Reading the interface between a nanobody and a bacterial FeoC domain protein

The target is a bacterial protein annotated as a transcriptional regulator with an HTH-type FeoC domain: MDLLQVKHYLRERRIVPLKDVALHFRVDIDTVKPLLELWVNKGKARKHTGAAAGTCKGCCKCDPATLETYEWTG

The starting binder is a 117-residue nanobody (VHH): QLQLVESGGGLVQAGGSMRLSCAASGSISNDFIGWHRQAPGKQRELVAAIVRRTLIYDDSVKGRFTISRDNTKNTVYLQMNSLKVEDTAVYYCARYAYYGGEYRFYWGQGTQVTVSS

Predicted complex (target, then binder):
């Protein structure tokens, strides 16, 4: 897994949950997230949060990483 | 304050070797930390990084460069072998870390590496 492989996957998917990126590369979320954030920092991707947050009622199990999605904008 | 201090750059002949060091403030054991470089007239590019147990290398340096980490000294190293003129660049240490309530990238000042033929 490298920065270009993450780029190509994100470009192919257009919009992809952080969880799905981690599963695709067979790494944990903390391993792949910095690479996605590099593309965001370069202005080539956008991070979306909270899309599914409204479904977490009375539960402390809502992991922000499962609610984050990345969109290729470049 | 998260600080990164690079050292080890300089002038080297093509085919030679050089080791860069990056001393970080605070623990780096779980951080994304590594090296980027910027050649004249080019954009800054990722060279190599460590995150947890994963090593990441740019294709242009695979087999020639080795990244390593000493968690007891909070220091990351880049061993550069078989250096080429095209490796000439300013090399920056960077980390993705939580500080001040958010995750962000922190950058060192850079160290010049010049490879002469």
């Amino acid at each position: 897994m490298d920065l270009l492989q993450v780029k190509h996957y994100l470009r192919e998917r257009r919009i992809v949950p952080l969880k799905d990126v981690a599963l695709h590369f067979r790494v944990d979320i903390d391993t792949v997230k910095p690479l996605l954030e590099l593309w965001v920092n370069k202005g080539k991707a956008r991070k979306h949060t909270g899309a599914a947050a409204g479904t977490c009622k009375g539960c402390c199990k809502c992991d922000p990483a499962t609610l984050e999605t990345y969109e290729w904008t470049g | 304050q998260l600080q990164l201090v690079e050292s080890g750059g300089g002038l080297v002949q093509a085919g030679g070797s050089m080791r860069l060091s990056c001393a970080a403030s605070g623990s780096i054991s779980n951080d994304f930390i590594g090296w980027h470089r910027q050649a004249p007239g080019k954009q800054r590019e990722l060279v190599a990084a460590i995150v947890r147990r994963t090593l990441i290398y740019d294709d242009s340096v695979k087999g020639r460069f080795t990244i390593s980490r000493d968690n007891t000294k909070n220091t990351v190293y880049l061993q550069m072998n078989s250096l080429k003129v095209e490796d000439t660049a300013v090399y920056y240490c960077a980390r993705y870390a939580y500080y001040g309530g958010e995750y962000r990238f922190y950058w060192g000042q850079g160290t010049q590496v010049t490879v002469s033929s």

The site is mostly helical. It offers a nonpolar patch at Pro34, Leu35 and Leu38, along with Thr31 and the acidic Asp2, Asp28, Asp30 and Glu37. The binder meets it with Phe32 in CDR1, Val51, Arg52, Thr54 and Ile56 in CDR2, Tyr96 and Phe105 in CDR3, and several framework residues. Numbering is sequential along each chain and follows no antibody scheme.

All structures and effects on binding described here are computed, with none measured in a laboratory. Each round mutates the running best, which at first is the starting binder.

Q: Round 1 puts leucine in place of Ile56, which rests against the target's Asp2 and Leu35. Does this reduce the binder's predicted affinity?

A: Yes, predicted affinity falls, and Ile56 stays. The variant has no reliable modelled pose. Leucine matches isoleucine in size and greasiness but branches farther from the backbone, so shape probably matters here.

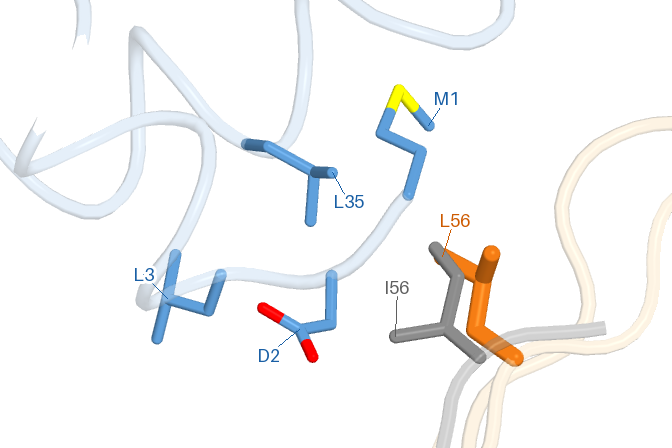
Leucine (orange) in place of the binder's Ile56 (gray), with the target's Met1, Asp2, Leu3 and Leu35 in blue. Here and below, any dashes link polar atoms that lie close in one sampled model; only those that persist from model to model count as bonds in the text.

Q: The binder's Tyr96 lies against the target's Pro34 and Glu37. If the running best acquires serine in place of Tyr96 in round 2, which way does binding move?

A: Sharply downward, the prediction says, so Tyr96 stays. The new contacts are uncertain. Serine keeps a hydroxyl but lacks the ring, and is probably too short to cover the same surface.

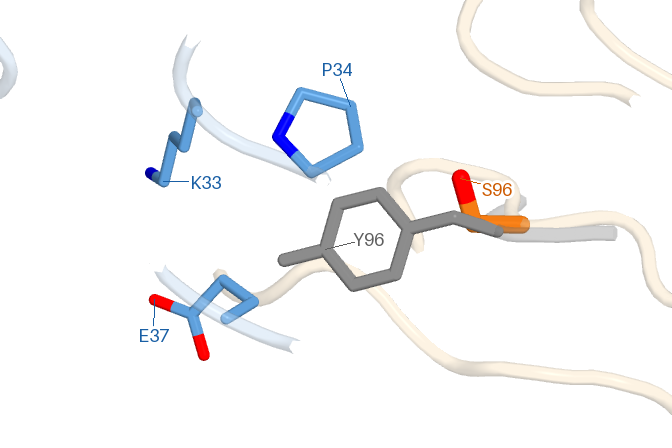
Serine in place of Tyr96, overlaid on the earlier pose beside the target's Lys33, Pro34 and Glu37.

Q: Round 3 puts tyrosine in place of Arg52 and valine in place of Ile56. The arginine forms salt bridges with the target's Asp28 and Asp30, while the isoleucine touches its Asp2 and Leu35. What is the effect on affinity?

A: Predicted affinity decreases greatly, and neither mutation is kept. No dependable pose emerges. Losing a positive charge and shrinking a nonpolar side chain could both hurt, but their shares cannot be separated.

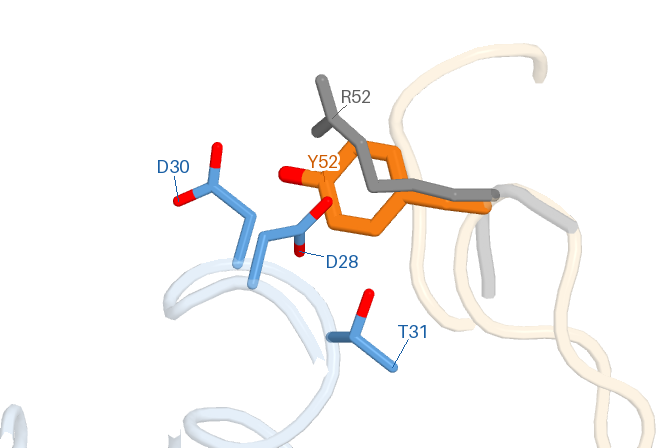
Tyrosine in place of Arg52, overlaid on the earlier pose beside the target's Asp28, Asp30 and Thr31.

Q: Round 4 puts methionine in place of Tyr96, the neighbour of the target's Pro34 and Glu37. Is it true that binding is unaffected?

A: No, computed binding drops steeply, and the running best stands. The variant cannot be placed with confidence. Methionine is sizeable and nonpolar, which suggests that a flexible greasy chain is no substitute for tyrosine's flat ring and hydroxyl.

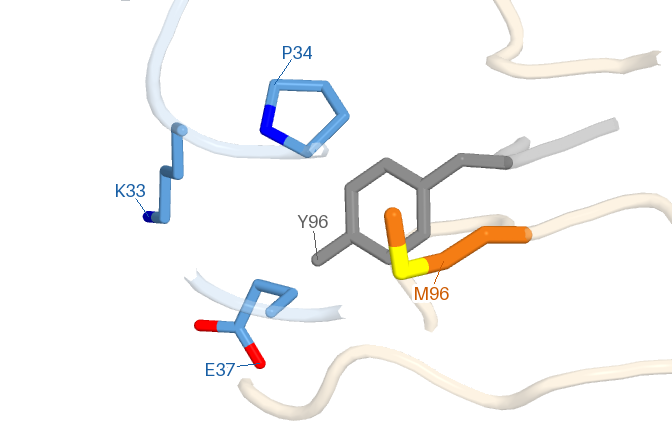
Methionine in place of Tyr96, with the target's Lys33, Pro34 and Glu37.

Q: Round 5 puts asparagine in place of Phe32, which covers the target's Pro34, Leu35 and Leu38. Is this variant tighter or looser than the running best?

A: Much looser in the prediction, so it is set aside. Its pose is unresolved, but a small polar amide is plausibly a poor cover for this nonpolar patch.

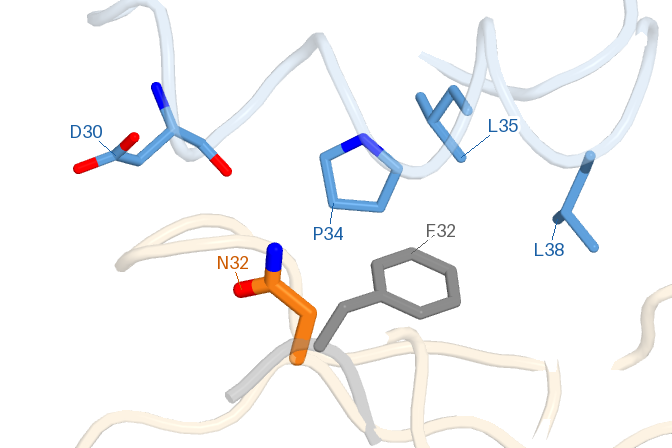
Asparagine in place of Phe32, overlaid on the earlier pose beside the target's Asp30, Pro34, Leu35 and Leu38.

Q: Round 6 puts proline in place of Arg52, the salt-bridge partner of the target's Asp28 and Asp30. Does this reduce affinity?

A: Yes, predicted affinity falls a long way, and the mutation is dropped. There is no trustworthy pose to inspect. Proline has no charge to offer the aspartates, and its ring may also distort the CDR2 backbone.

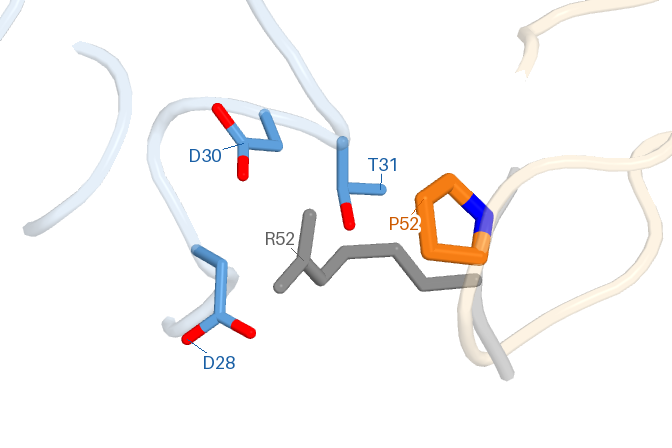
Proline in place of Arg52, with the target's Asp28, Asp30 and Thr31.

Q: In round 7 the running best acquires histidine in place of Arg52, which pairs with the target's Asp28 and Asp30. Which way does binding move?

A: Downward, according to the prediction, so histidine is not kept. Its contacts cannot be assigned reliably. Being shorter than arginine and mostly uncharged at neutral pH, it probably pairs less well with the acids.

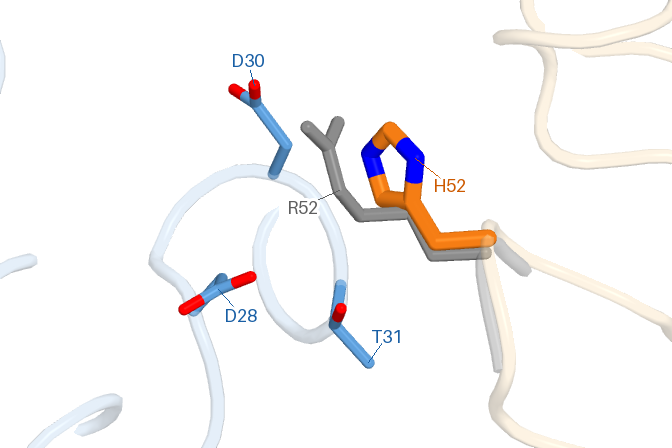
Histidine in place of Arg52, with the target's Asp28, Asp30 and Thr31.

Q: Round 8 puts glutamine in place of Val51 and glutamate in place of Arg52. The valine sits against the target's Thr31, and the arginine bridges to its Asp28 and Asp30. How does affinity respond?

A: Computed affinity decreases greatly, and both mutations are discarded. No clear binding arrangement emerges. Charge repulsion at position 52 and crowding at 51 are both plausible, and this round alone cannot tell them apart.

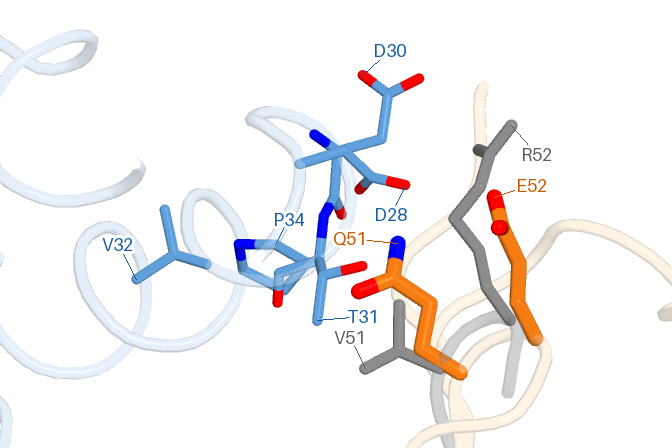
Glutamine in place of Val51 and glutamate in place of Arg52, overlaid on the earlier pose beside the target's Asp28, Asp30, Thr31, Val32 and Pro34.

Q: Round 9 puts only glutamate in place of Arg52, the partner of the target's Asp28 and Asp30. Would this leave binding unaffected?

A: No, predicted binding drops heavily, and the running best is unchanged. The pose is again uncertain. The charge reversal is damaging by itself, probably because it sets an acid against an acidic patch.

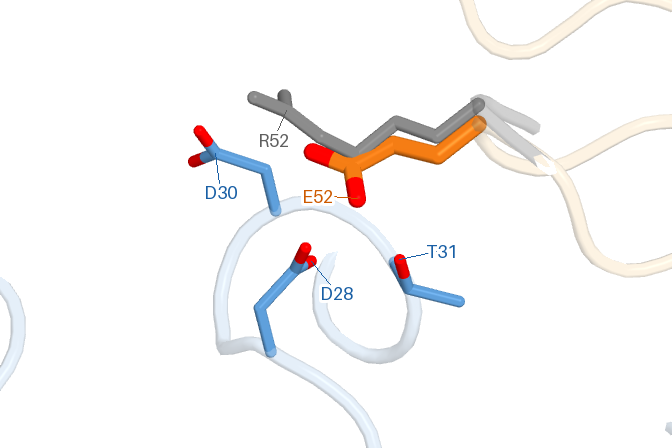
Glutamate in place of Arg52, overlaid on the earlier pose beside the target's Asp28, Asp30 and Thr31.

Q: Round 10 puts tyrosine in place of Phe32, whose ring meets the target's Pro34, Leu35 and Leu38. Is the variant tighter or looser than the running best?

A: Tighter, as modelled, and the Tyr32 variant becomes the running best. The new ring touches Pro34 and Leu38 but no longer Leu35. Staying aromatic probably preserves the cover over the patch. No hydrogen bond from the added hydroxyl to the target appears, so the contacts do not explain the gain.

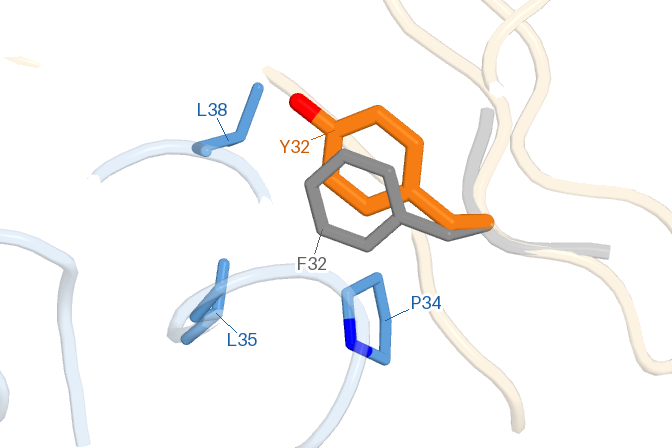
Tyrosine in place of Phe32, with the target's Pro34, Leu35 and Leu38.

Q: Round 11 puts glutamine in place of Val51, which leans on the target's Thr31. Does this reduce affinity?

A: Yes, predicted affinity is far lower, and Val51 stays. The variant finds no convincing pose. A compact nonpolar side chain may fit against the threonine in a way that a longer polar one cannot.

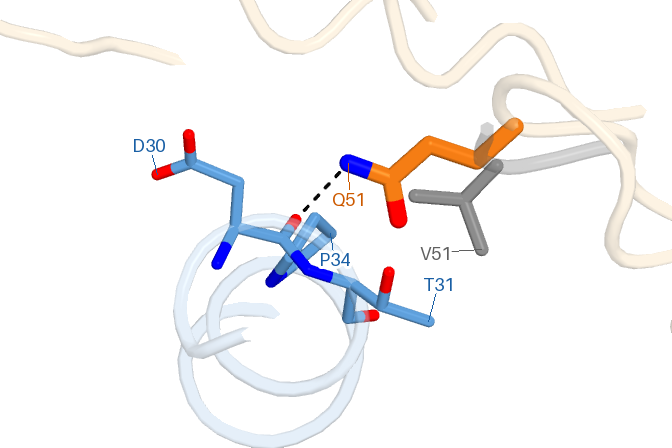
Glutamine in place of Val51, with the target's Asp30, Thr31 and Pro34.

Q: In the running best, Arg52 now forms a salt bridge with the target's Asp28 and rests against Asp30. If round 12 puts lysine in place of Arg52, which way does binding move?

A: Upward, by prediction, and Lys52 joins Tyr32 in the running best. Lysine lies against Asp28 and Asp30 and forms salt bridges with both. It keeps the positive charge that the earlier replacements give up, and may position it better between the acids.

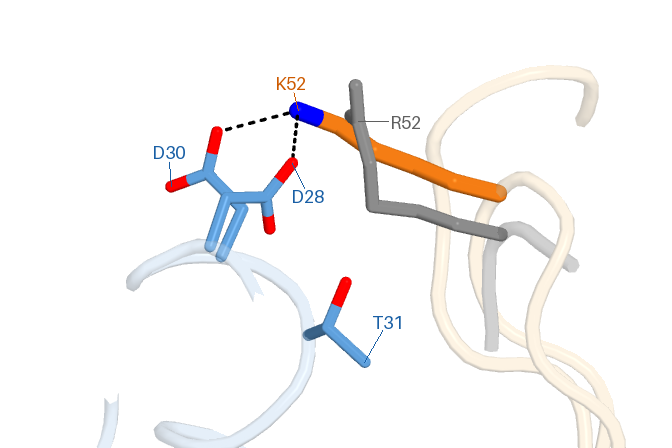
Lysine in place of Arg52, with the target's Asp28, Asp30 and Thr31.

Q: Round 13 puts arginine in place of Tyr98 and glutamate in place of Tyr103. Neither of these CDR3 tyrosines touches the target consistently. What is the effect on affinity?

A: Predicted affinity increases, and both mutations are carried forward. Glu103 forms a salt bridge with the target's Lys33, while Arg98 makes no lasting contact with the target. The new charge pair is a plausible reason, but neither mutation is tested alone, so the gain belongs to them jointly.

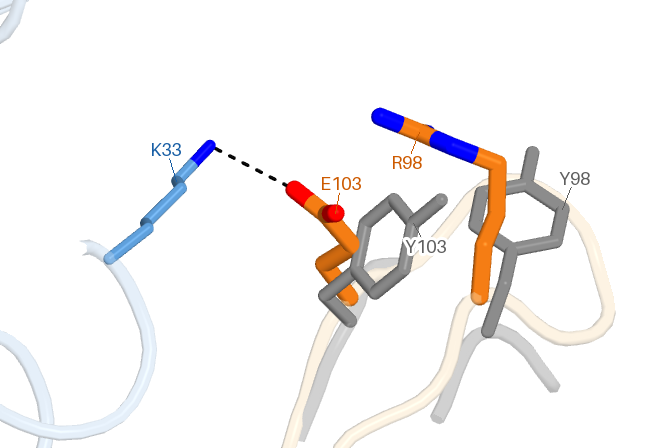
Glutamate in place of Tyr103 and arginine in place of Tyr98, with the target's Lys33.

Q: Round 14 puts alanine in place of Tyr32 and aspartate in place of Tyr57. Tyr32 at this stage rests on the target's Pro34, while Tyr57 in CDR2 only grazes its Asp2. Is it true that binding is unaffected?

A: No, computed binding drops sharply, and both tyrosines stay. The variant's contacts are uncertain. Alanine removes the ring from the nonpolar patch and aspartate may repel Asp2, so either or both could be responsible.

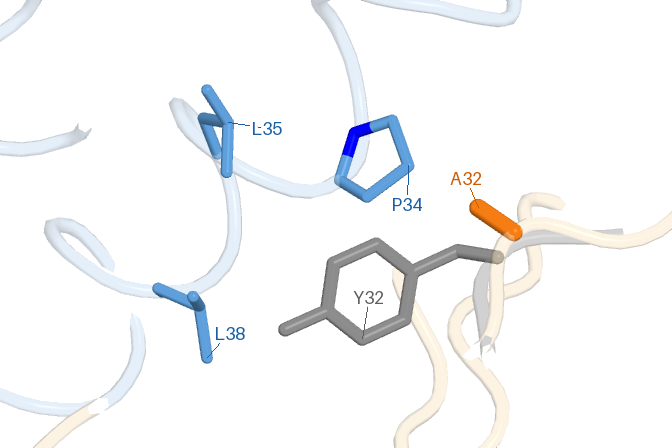
Alanine in place of Tyr32, overlaid on the earlier pose beside the target's Pro34, Leu35 and Leu38.

Q: Round 15 puts isoleucine in place of Tyr96, which spans the target's Pro34 and Glu37. Is this variant tighter or looser than the running best?

A: Far looser, as predicted, so Tyr96 stays. Ile96 touches Pro34 and Leu38 but not Glu37. The binder's Tyr32 gains contact with Leu38, while its Phe105 loses Pro34. Like charges also draw close, with the binder's Arg98 near the target's Lys33 and the binder's Glu103 near Glu37. Replacing the ring with a branched chain seems to shift the interface into a less favorable arrangement.

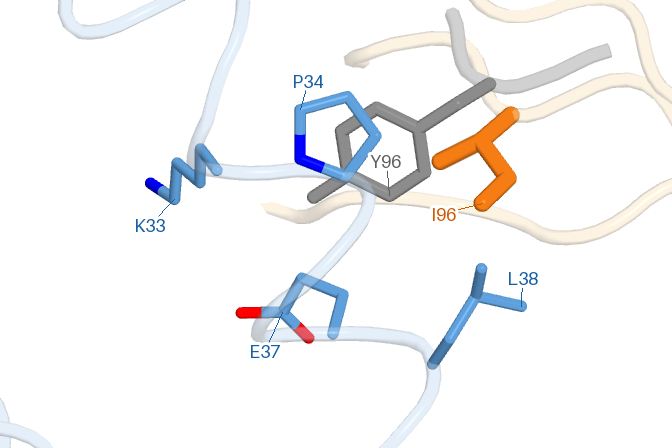
Isoleucine in place of Tyr96, with the target's Lys33, Pro34, Glu37 and Leu38.

Q: Round 16 puts lysine in place of Tyr96, which contacts the target's Pro34 and Glu37. Does this reduce affinity?

A: Yes, modelled affinity falls greatly, and the running best stands. No reliable pose results. Lysine could in principle pair with Glu37, but any such attraction apparently fails to make up for the lost ring.

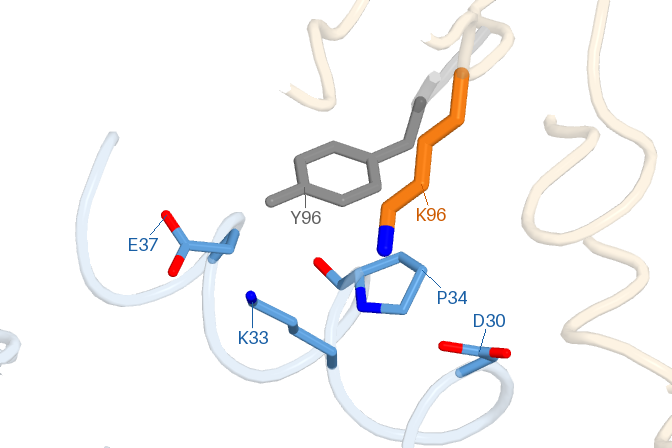
Lysine in place of Tyr96, overlaid on the earlier pose beside the target's Asp30, Lys33, Pro34 and Glu37.

Q: In round 17 the running best acquires asparagine in place of Lys52 and tryptophan in place of Ile56. The lysine bridges to the target's Asp28 and Asp30, and the isoleucine meets its Asp2 and Leu35. Which way does binding move?

A: Steeply downward in the prediction, and neither mutation is kept. The binder cannot be placed with any certainty. The lost charge and the added bulk are both likely costs, though neither is isolated here.

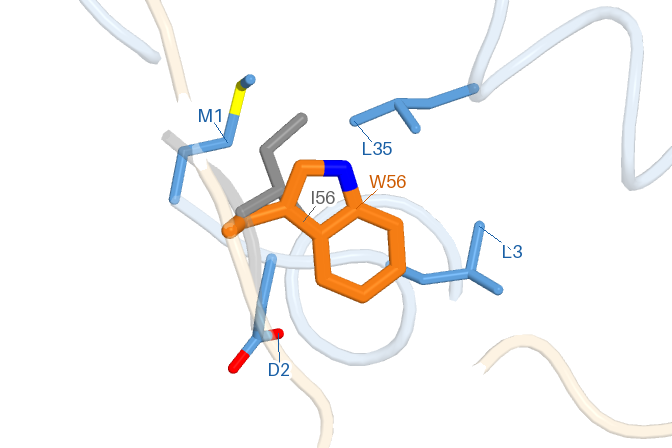
Tryptophan in place of Ile56, with the target's Met1, Asp2, Leu3 and Leu35.

Q: Round 18 puts isoleucine in place of Tyr96 and histidine in place of Glu103. The tyrosine lies on the target's Pro34 and Glu37, and the glutamate pairs with its Lys33. How does affinity respond?

A: Predicted affinity decreases greatly, and the variant is set aside. Ile96 touches Pro34 and Leu38, and His103 rests against Lys33 and Glu37 without a salt bridge. Elsewhere in the binder, Tyr32 gains the target's Leu38, Phe105 trades Pro34 for Asn41, and Lys52 loses its close packing with Asp28. Isoleucine alone causes a large predicted loss in round 15, so the histidine's part is unclear.

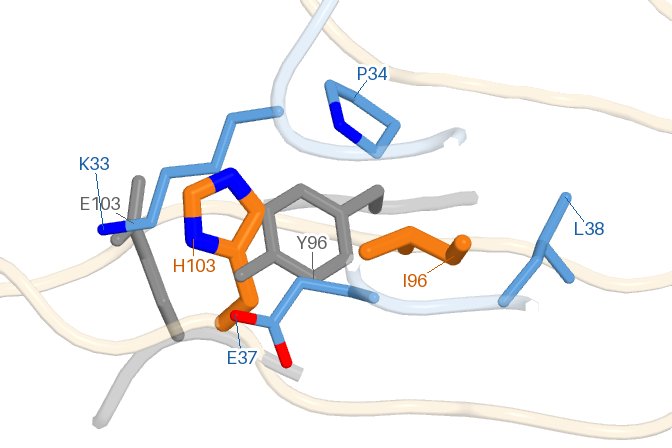
Isoleucine in place of Tyr96 and histidine in place of Glu103, with the target's Lys33, Pro34, Glu37 and Leu38.

Q: Round 19 puts phenylalanine in place of Ile56, which sits against the target's Asp2 and Leu35. Would this leave binding unaffected?

A: No, predicted binding drops, and Ile56 stays. Phe56 keeps Leu35 but touches the target's Met1 instead of Asp2, and a salt bridge from the binder's framework Lys62 to Asp2 is lost. As with leucine, a nonpolar side chain of a different shape seems to fit this corner less well.

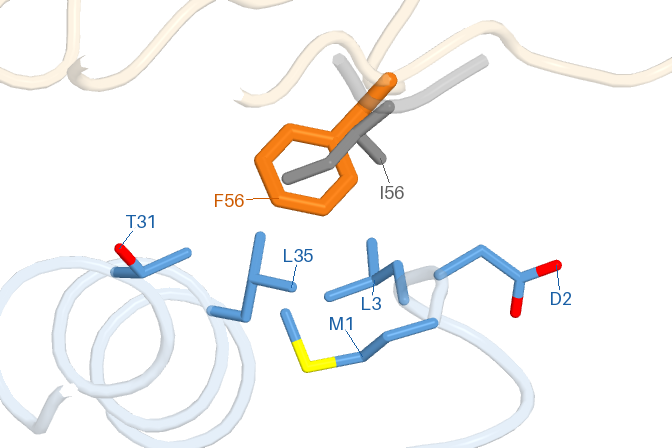
Phenylalanine in place of Ile56, with the target's Met1, Asp2, Leu3, Thr31 and Leu35.

The best design overall is the one from round 13, with tyrosine in place of Phe32, lysine in place of Arg52, arginine in place of Tyr98 and glutamate in place of Tyr103. It is predicted to bind far better than the starting binder, and its interface is modelled with confidence.

Its sequence is: QLQLVESGGGLVQAGGSMRLSCAASGSISNDYIGWHRQAPGKQRELVAAIVKRTLIYDDSVKGRFTISRDNTKNTVYLQMNSLKVEDTAVYYCARYARYGGEERFYWGQGTQVTVSS

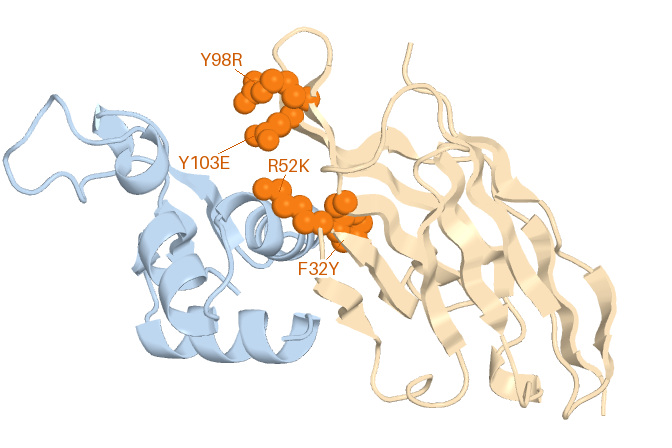
The whole final complex, with the target in pale blue, the binder in pale orange and the side chains that differ from the start as orange spheres.

Against this target, the predictions favor aromatic rings over the helix surface around Pro34. At binder position 32, tyrosine does better than phenylalanine, and asparagine does far worse. At position 96, tyrosine far outperforms serine, methionine, isoleucine and lysine. The binder's Phe105 shares this surface, and its His36, Arg44, Leu46, Thr54 and Lys62 also contact the target, though none of these is varied.

Around the rings, the predictions favor complementary charges and compact nonpolar side chains. Binder position 52 needs a positive charge facing the target's Asp28 and Asp30, with lysine ahead of arginine. Glu103, facing the target's Lys33, is favored in combination with Arg98. Val51 suits the target's Thr31, and Ile56 suits its Asp2 and Leu35. The changes to avoid, on these predictions, are removing the ring at 32 or 96, neutralizing or reversing the charge at 52, putting a longer polar side chain at 51, and reshaping or enlarging the side chain at 56.